# Minibinder variants against an Enterococcus glucosaminidase domain-containing protein

Target, a glucosaminidase domain-containing protein from Enterococcus (possibly a single domain): MSAEYNLGSLINAGKSISEQNIKRIIQHSKKYQLKPSFLIAKMFIESHWGDPNISIVGSIDNNWSGISEPFTVPSDLEIRMRRGSARPSNEGGYYVHFDTLEDYFNAYTFLLSARNGLYKVEGKSTIEDFCKGLFRVGGTKADYAASGYQHYLSMLVPTYNAIKKQNPNKLEAIDTAQ

Starting minibinder: MREYEREVQSLARRARRVKAANPDYVSDYERYRSGGYLVNEFRLYRGDEVKMKLHFAYPLRKLR

This is the structural model for those sequences.
């Protein structure tokens, strides 16, 4: 019986996320009853796990999800962050820069947590219920993405299923690991 | 791996190191066409002044 995840990296569409980063995501997800496999699928949609060819600034800023200012976190989380890269000029503002990927995973799980209060995704056992909890249709005050629930669902579910198919037995291990 | 993708990855690695060494400088990134090339340019600012630039240019005719 394993207490720790040890089944290696995940692959999808020629991209990979390392075992070490998977362990970090597991660690920070446990603070909030978030299924790490859902977060991993969501990070793929958002930047292909930090692929600089998808988003070079996301790679440089250790910010795989485009978290933008204003963004504040409780000081007890000890997240090292600062102003990041400029957003596109037609949108304005700045992305957040995380000093390390672990700072990003800590911030990302807090962002999604009930402690932050924006989304209703804690305790969700299916990818569909998790997705719904990111949007007003699931009871939030605002939508996670401007494109809307149906569009986001149409990306998230197939991505989760593709990762699951390409990595037999790993997502189950990730969601049950200590 | 395609040659262009490798150049993007190299720029990202260099930019990450330079940003880490200059945590108080704000960054910007632009991709633009110039003279038959696709230019990728990363910049660090102090205030309004550009303090550092990193870039590469890749021939447009080689892209698909």
């Amino acid at each position: 019986m394993s207490a720790e995840y040890n089944l290696g990296s995940l692959i999808n569409a020629g991209k990979s996320i390392s075992e070490q980063n998977i362990k970090r995501i597991i660690q920070h997800s446990k603070k909030y009853q978030l299924k790490p496999s859902f977060l991993i699928a969501k990070m793929f949609i958002e930047s292909h796990w930090g692929d600089p060819n998808i988003s070079i600034v996301g790679s440089i800023d250790n910010n795989w999800s485009g978290i933008s200012e204003p963004f504040t976190v409780p000081s007890d989380l000890e997240i090292r962050m600062r102003r990041g890269s400029a957003r596109p000029s037609n949108e304005g503002g700045y992305y957040v820069h995380f000093d390390t990927l672990e700072d990003y995973f800590n911030a990302y799980t807090f962002l999604l947590s009930a402690r932050n209060g924006l989304y209703k995704v804690e305790g969700k056992s299916t990818i569909e219920d998790f997705c719904k909890g990111l949007f007003r249709v699931g009871g939030t005050k605002a939508d996670y993405a401007a494109s809307g629930y149906q569009h986001y669902l149409s990306m998230l579910v197939p991505t989760y299923n593709a990762i699951k198919k390409q990595n037999p037995n790993k997502l189950e291990a990730i969601d049950t690991a200590q | 791996m395609r040659e262009y993708e490798r150049e993007v990855q190299s720029l990202a690695r260099r930019a990450r190191r330079v940003k880490a060494a200059n945590p108080d400088y704000v960054s910007d990134y632009e991709r633009y066409r110039s003279g038959g090339y696709l230019v990728n340019e990363f910049r660090l600012y102090r205030g309004d002044e550009v303090k550092m630039k990193l870039h590469f240019a890749y021939p447009l005719r080689k892209l698909r």

However plausible, the structures and binding effects below are computed, not measured.

## p.Asp24Tyr

The predicted effect of p.Asp24Tyr is strongly negative, so the starting design remains the incumbent. Binder Asp24, in a loop, only grazes target Arg82, and the tyrosine variant cannot be placed confidently on the target. A small acidic side chain may suit the nearby arginine better than a neutral ring does.

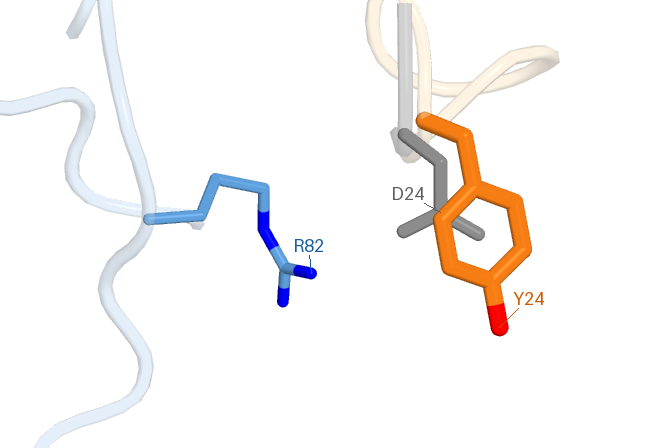
p.Asp24Tyr overlaid on the incumbent's pose, with the old side chain gray, the new one orange and target Arg82 blue. Only one of the repeated predictions is pictured each time, with dashes for its possible hydrogen bonds; some don't hold up in repeat predictions, and the text doesn't count them.

## p.Val8Arg/p.Ser27Ala

Combining p.Val8Arg/p.Ser27Ala has a large negative predicted effect. Binder Val8, in helix 1, rests against target Pro52 and Asn53. Binder Ser27, in strand 1, hydrogen-bonds to target Ser85 and pairs backbones with Ala86. No reliable complex emerges; arginine may crowd the first site, while alanine removes a hydroxyl from the second.

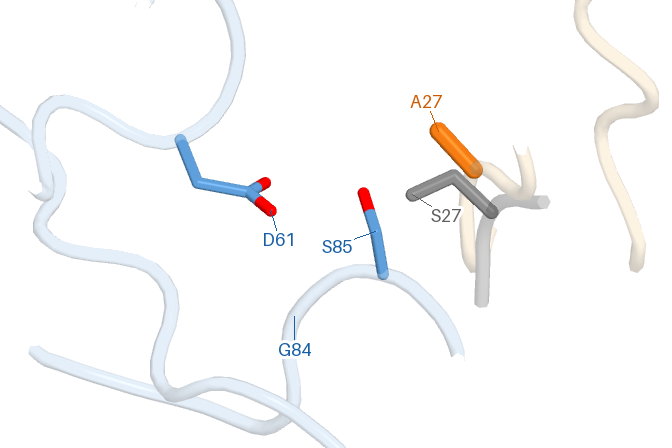
p.Ser27Ala overlaid on the incumbent's pose, near target Asp61, Gly84 and Ser85.

## p.Glu5Leu/p.Pro23His

For p.Glu5Leu/p.Pro23His, the prediction is sharply negative. The binder's helical Glu5 meets target Asn53, and its loop residue Pro23 meets target Arg82. The variant's placement is uncertain. Leucine may be a poor partner for a polar amide, or losing proline may loosen the loop.

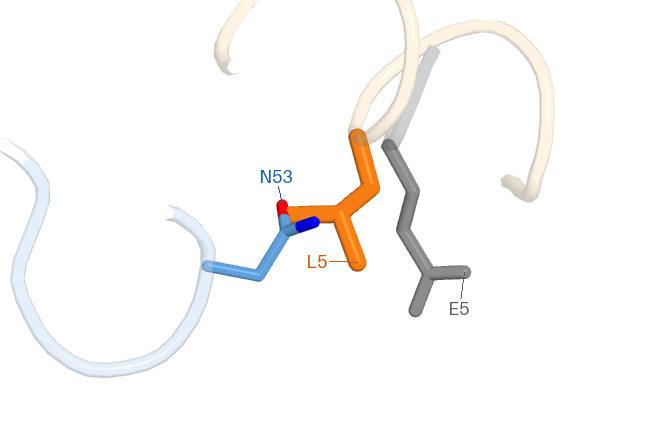
p.Glu5Leu overlaid on the incumbent's pose, beside target Asn53.

## p.Pro23Ser/p.Asp28Val

A strongly negative effect is predicted for p.Pro23Ser/p.Asp28Val. Serine replaces the rigid ring lying against target Arg82, and valine puts a branched side chain where binder strand 1 brushes target Ala86. Without a dependable model of the complex, neither mutation can be singled out.

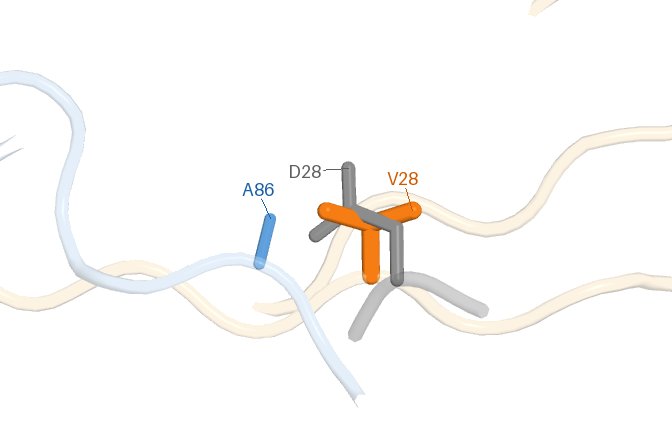
p.Asp28Val beside target Ala86.

## p.Val8Leu/p.Ser27Ala

The computed effect of p.Val8Leu/p.Ser27Ala is heavily negative, and no convincing pose results. Leucine keeps binder position 8 hydrophobic but needs more room beside target Pro52 and Asn53. As in the arginine variant, the binder also loses its hydroxyl near target Ser85, which could account for both outcomes.

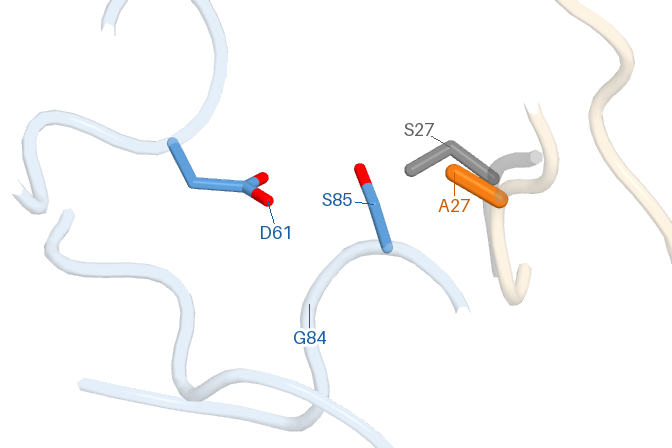
p.Ser27Ala near target Asp61, Gly84 and Ser85.

## p.Pro23Arg/p.Val26Trp

With p.Pro23Arg/p.Val26Trp, the predicted effect is strongly negative. Binder Val26, in strand 1, nestles against target Arg83 and Tyr94, where tryptophan may not fit. The new arginine could also repel target Arg82, the proline's former partner. Both readings are inferences, since the variant has no trustworthy pose.

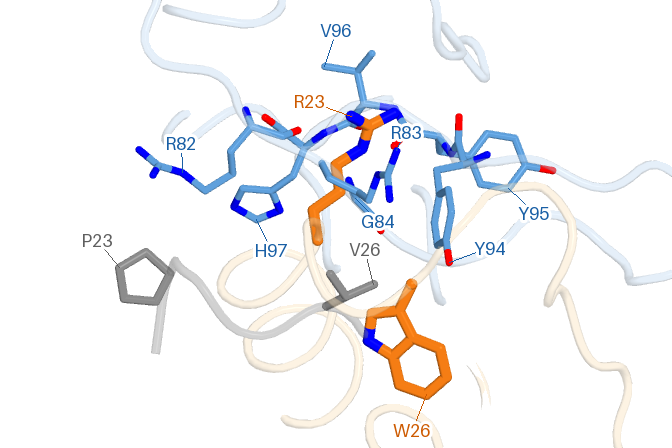
p.Pro23Arg/p.Val26Trp overlaid on the incumbent's pose, near target Arg82, Arg83 and Tyr94.

## p.Lys19Leu/p.Val26Thr

The pair p.Lys19Leu/p.Val26Thr gives a large negative effect in the prediction. Binder Lys19 reaches from helix 1 to target His97, and leucine is shorter and uncharged. Threonine keeps valine's shape but brings a hydroxyl toward target Arg83 and Tyr94. Either change might explain why the binder is no longer reliably positioned.

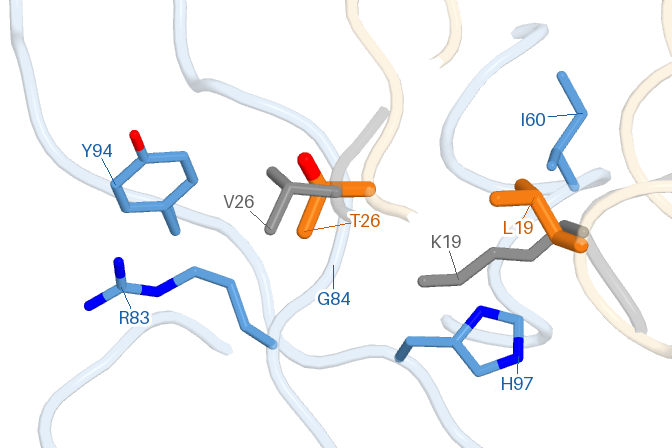
p.Lys19Leu/p.Val26Thr overlaid on the incumbent's pose, near target Arg83, Tyr94 and His97.

## p.Val8Tyr

On its own, p.Val8Tyr has a sharply negative predicted effect and leaves the complex unresolved. The binder's valine fits against the target's Pro52–Asn53 loop, and an aromatic ring probably takes too much room for helix 1 to lie close. The starting design is still the incumbent.

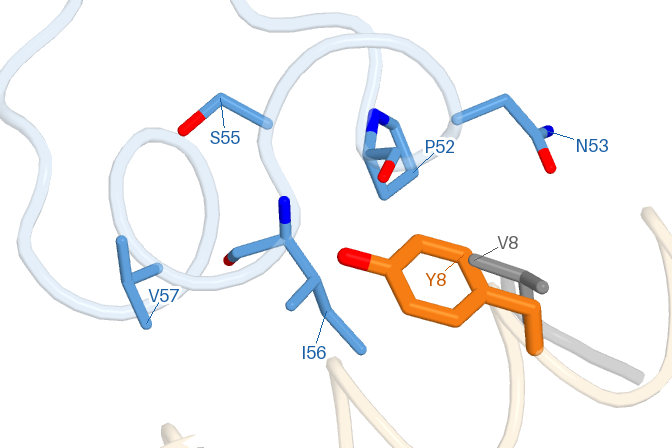
p.Val8Tyr overlaid on the incumbent's pose, near target Pro52, Asn53 and Ile56.

## p.Arg2Thr/p.Arg16Lys

The predicted effect of p.Arg2Thr/p.Arg16Lys is positive, and this variant becomes the incumbent. In helix 1, binder Arg16 hydrogen-bonds to the side chain and backbone of target Ser59, whereas lysine bonds to target Asn62. The shorter side chain may place its charge more comfortably against that amide. Binder position 2, in a loop, has no lasting target contact before or after, so Lys16 is the likelier contributor, though it is not tested alone.

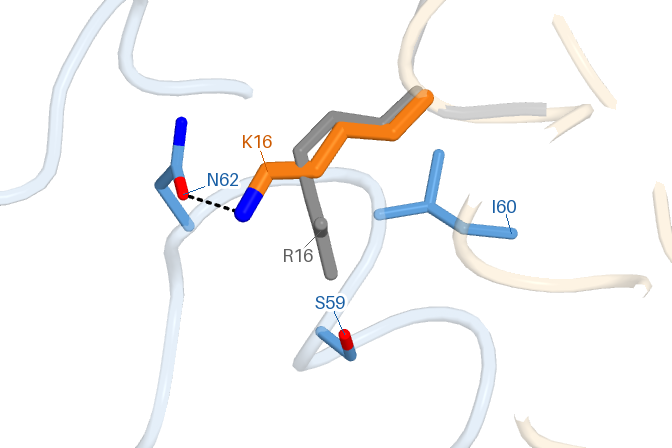
p.Arg16Lys with target Ser59, Ile60 and Asn62.

## p.Asp28Met

Adding p.Asp28Met has a positive predicted effect, and the mutation is carried forward. Methionine, like aspartate, only skims target Ala86, so the local contact explains little. Elsewhere, binder Lys19 gains a hydrogen bond to the backbone of target Arg83. The flexible, unbranched methionine may let the binder settle a little differently.

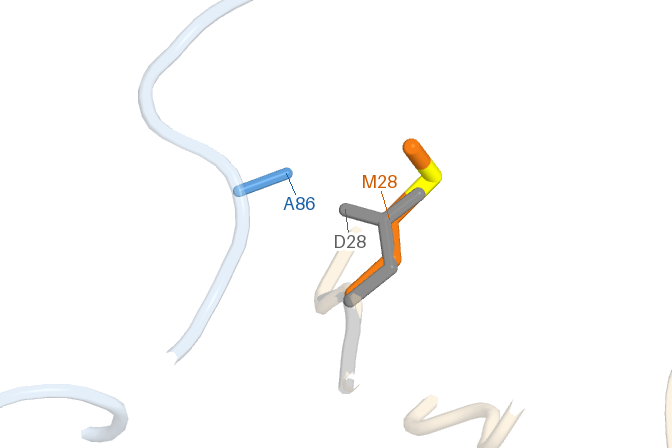
p.Asp28Met beside target Ala86.

## p.Lys19Leu/p.Met28Leu

Against the updated incumbent, the prediction for p.Lys19Leu/p.Met28Leu is strongly negative, with no credible pose. Leucine at binder position 19 cannot donate lysine's hydrogen bond to the backbone of target Arg83. That loss is a plausible cause, although a branched replacement for methionine near target Ala86 may also matter.

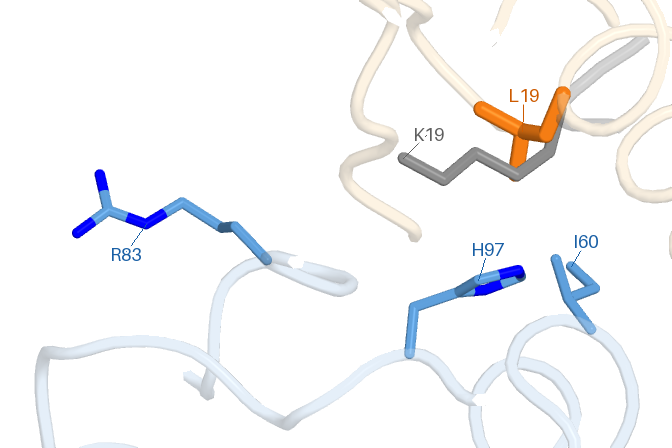
p.Lys19Leu overlaid on the incumbent's pose, near target Ile60, Arg83 and His97.

## p.Glu5Tyr/p.Gln9His

A large negative effect is computed for p.Glu5Tyr/p.Gln9His. Both helix 1 positions keep their partners: binder Tyr5 lies against target Asn53, and binder His9 against target Pro52. The hydrogen bond from the binder's backbone at position 5 to target Asn53 disappears, however. The rings may shift the helix, but the contacts only partly explain so large a change.

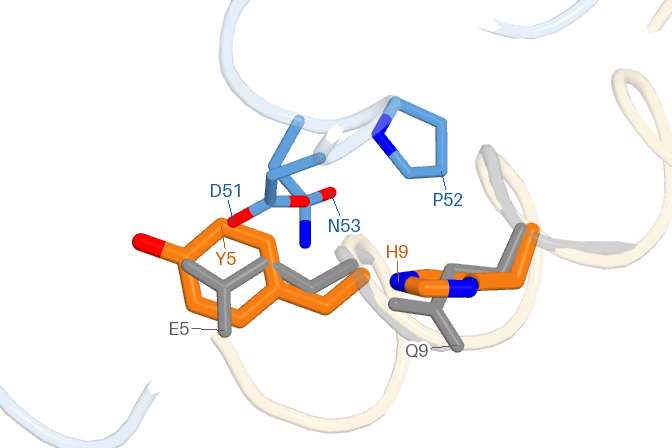
p.Glu5Tyr/p.Gln9His with target Asp51, Pro52 and Asn53.

## p.Ala12Arg/p.Ala15Thr

For p.Ala12Arg/p.Ala15Thr, the modelled effect is heavily negative. In helix 1, binder Ala12 tucks against target Pro52 and Ile56, and binder Ala15 against target Ile60. The variant finds no well-defined pose. Larger, polar side chains probably obstruct this close hydrophobic fit, though their separate effects are unknown.

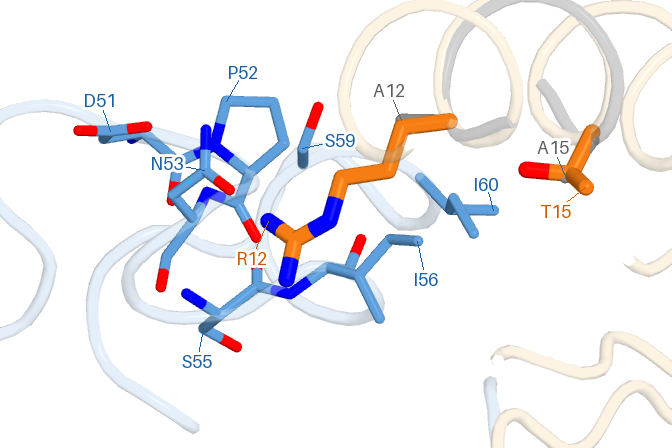
p.Ala12Arg/p.Ala15Thr overlaid on the incumbent's pose, near target Pro52, Ile56 and Ile60.

## p.Phe42Val/p.Leu44Phe

Together, p.Phe42Val/p.Leu44Phe have a positive predicted effect, and both join the incumbent. In binder strand 2, valine keeps phenylalanine's contact with target Ile60, while position 44 makes no consistent contact in either form. Binder Lys16 now also rests on target Ser59 and Ile60, and binder Lys19 on target Arg82, although binder Tyr29 loses target Val57. Redistributing bulk along the strand may help helix 1 seat more closely, but the credit cannot be divided.

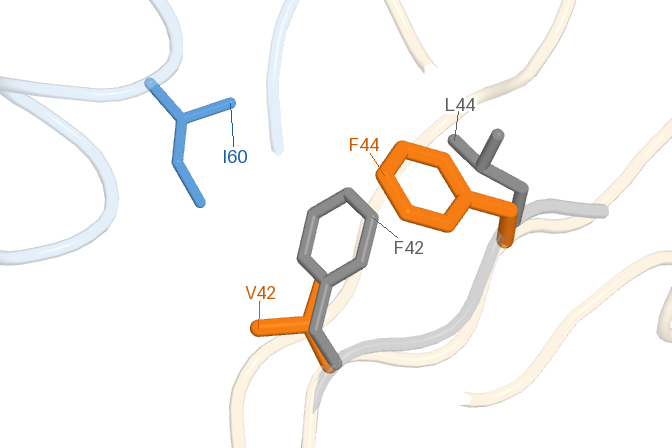
p.Phe42Val/p.Leu44Phe with target Ile60.

## p.Lys16Tyr/p.Val26Leu

The predicted effect of p.Lys16Tyr/p.Val26Leu is sharply negative. Binder Tyr16 trades lysine's contacts with target Ser59, Ile60 and Asn62 for a hydrogen bond to the backbone of target Asp99. Binder Leu26 keeps target Arg83 but loses Tyr94. Also lost are binder Glu5's backbone bond to target Asn53 and the packing of binder Lys19 and Met28 against target Arg82 and Ala86, respectively. Such scattered losses suggest that the bulkier side chains displace the binder.

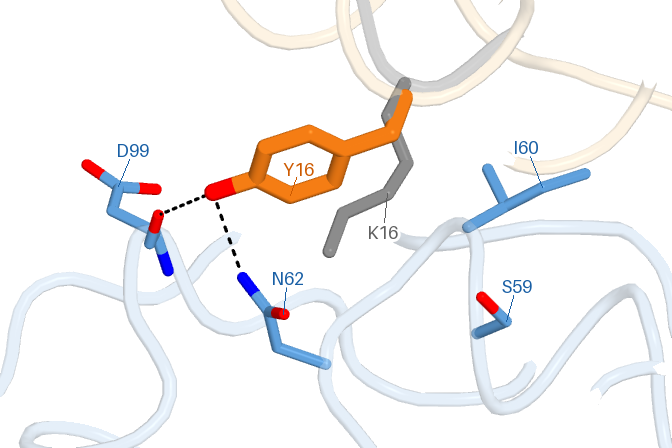
p.Lys16Tyr with target Ser59, Ile60, Asn62 and Asp99.

## p.Lys16His/p.Lys19Gln

With p.Lys16His/p.Lys19Gln, the prediction is strongly negative, and the incumbent stands. Both binder lysines combine packing with hydrogen bonding, Lys16 to target Asn62 and Lys19 to the backbone of target Arg83. The variant cannot be placed with confidence. Histidine and glutamine can form hydrogen bonds too, but may lack the necessary reach or charge.

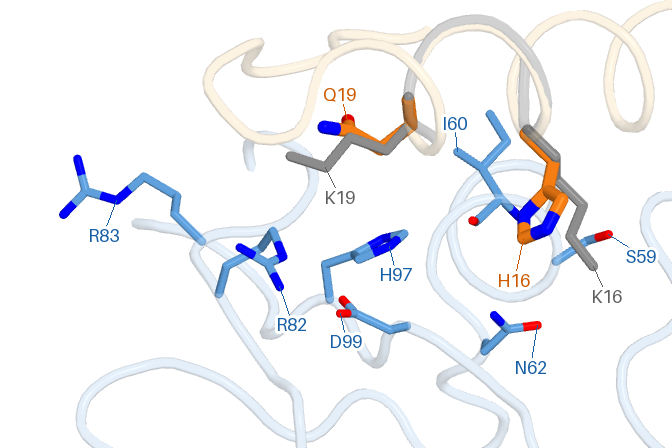
p.Lys16His/p.Lys19Gln overlaid on the incumbent's pose, near target Asn62, Arg83 and His97.

## The resulting design

The best design overall carries p.Arg2Thr/p.Arg16Lys/p.Asp28Met/p.Phe42Val/p.Leu44Phe. Relative to the start, the combined predicted effect is strongly positive, and the interface is modelled with confidence.

Final sequence: MTEYEREVQSLARRAKRVKAANPDYVSMYERYRSGGYLVNEVRFYRGDEVKMKLHFAYPLRKLR

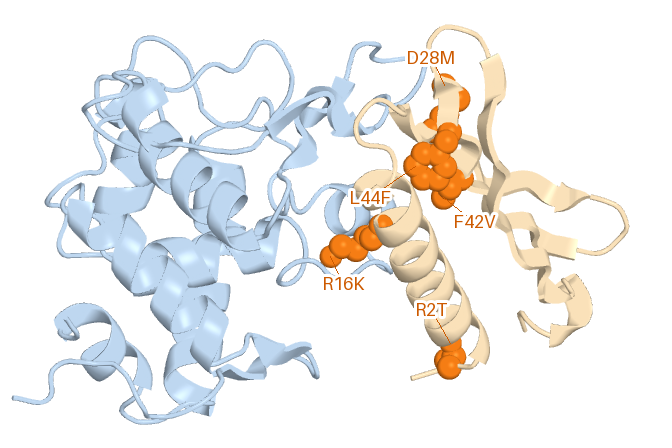
The whole final complex, with the target pale blue, the binder pale orange and side chains that differ from the start as orange spheres.

## What the predictions favor

The predictions favor a binder helix with a compact hydrophobic face: Val8, Leu11, Ala12 and Ala15 cover target Pro52, Asn53, Ile56 and Ile60, with the binder's polar Glu5 and Gln9 alongside. Further along, long, flexible lysines at binder positions 16 and 19 supply packing and hydrogen bonds to target Asn62 and the Arg83 backbone.

Against the target's Arg82–Ala86 stretch, the favored binder has a rigid Pro23, a compact hydrophobic Val26 and a hydrogen-bonding Ser27, with methionine preferred to aspartate at 28. Binder Tyr29 and Val42 add hydrophobic cover for target Ile56 and Ile60, though Val42 is supported only together with binder Phe44.

The clearest mutations to avoid are tyrosines at binder positions 8 and 24, each tested alone. Paired mutations argue, less specifically, against rings at 5 and 9, added bulk or polarity at 12, 15 and 26, and replacing Pro23, Ser27, Lys16 or Lys19.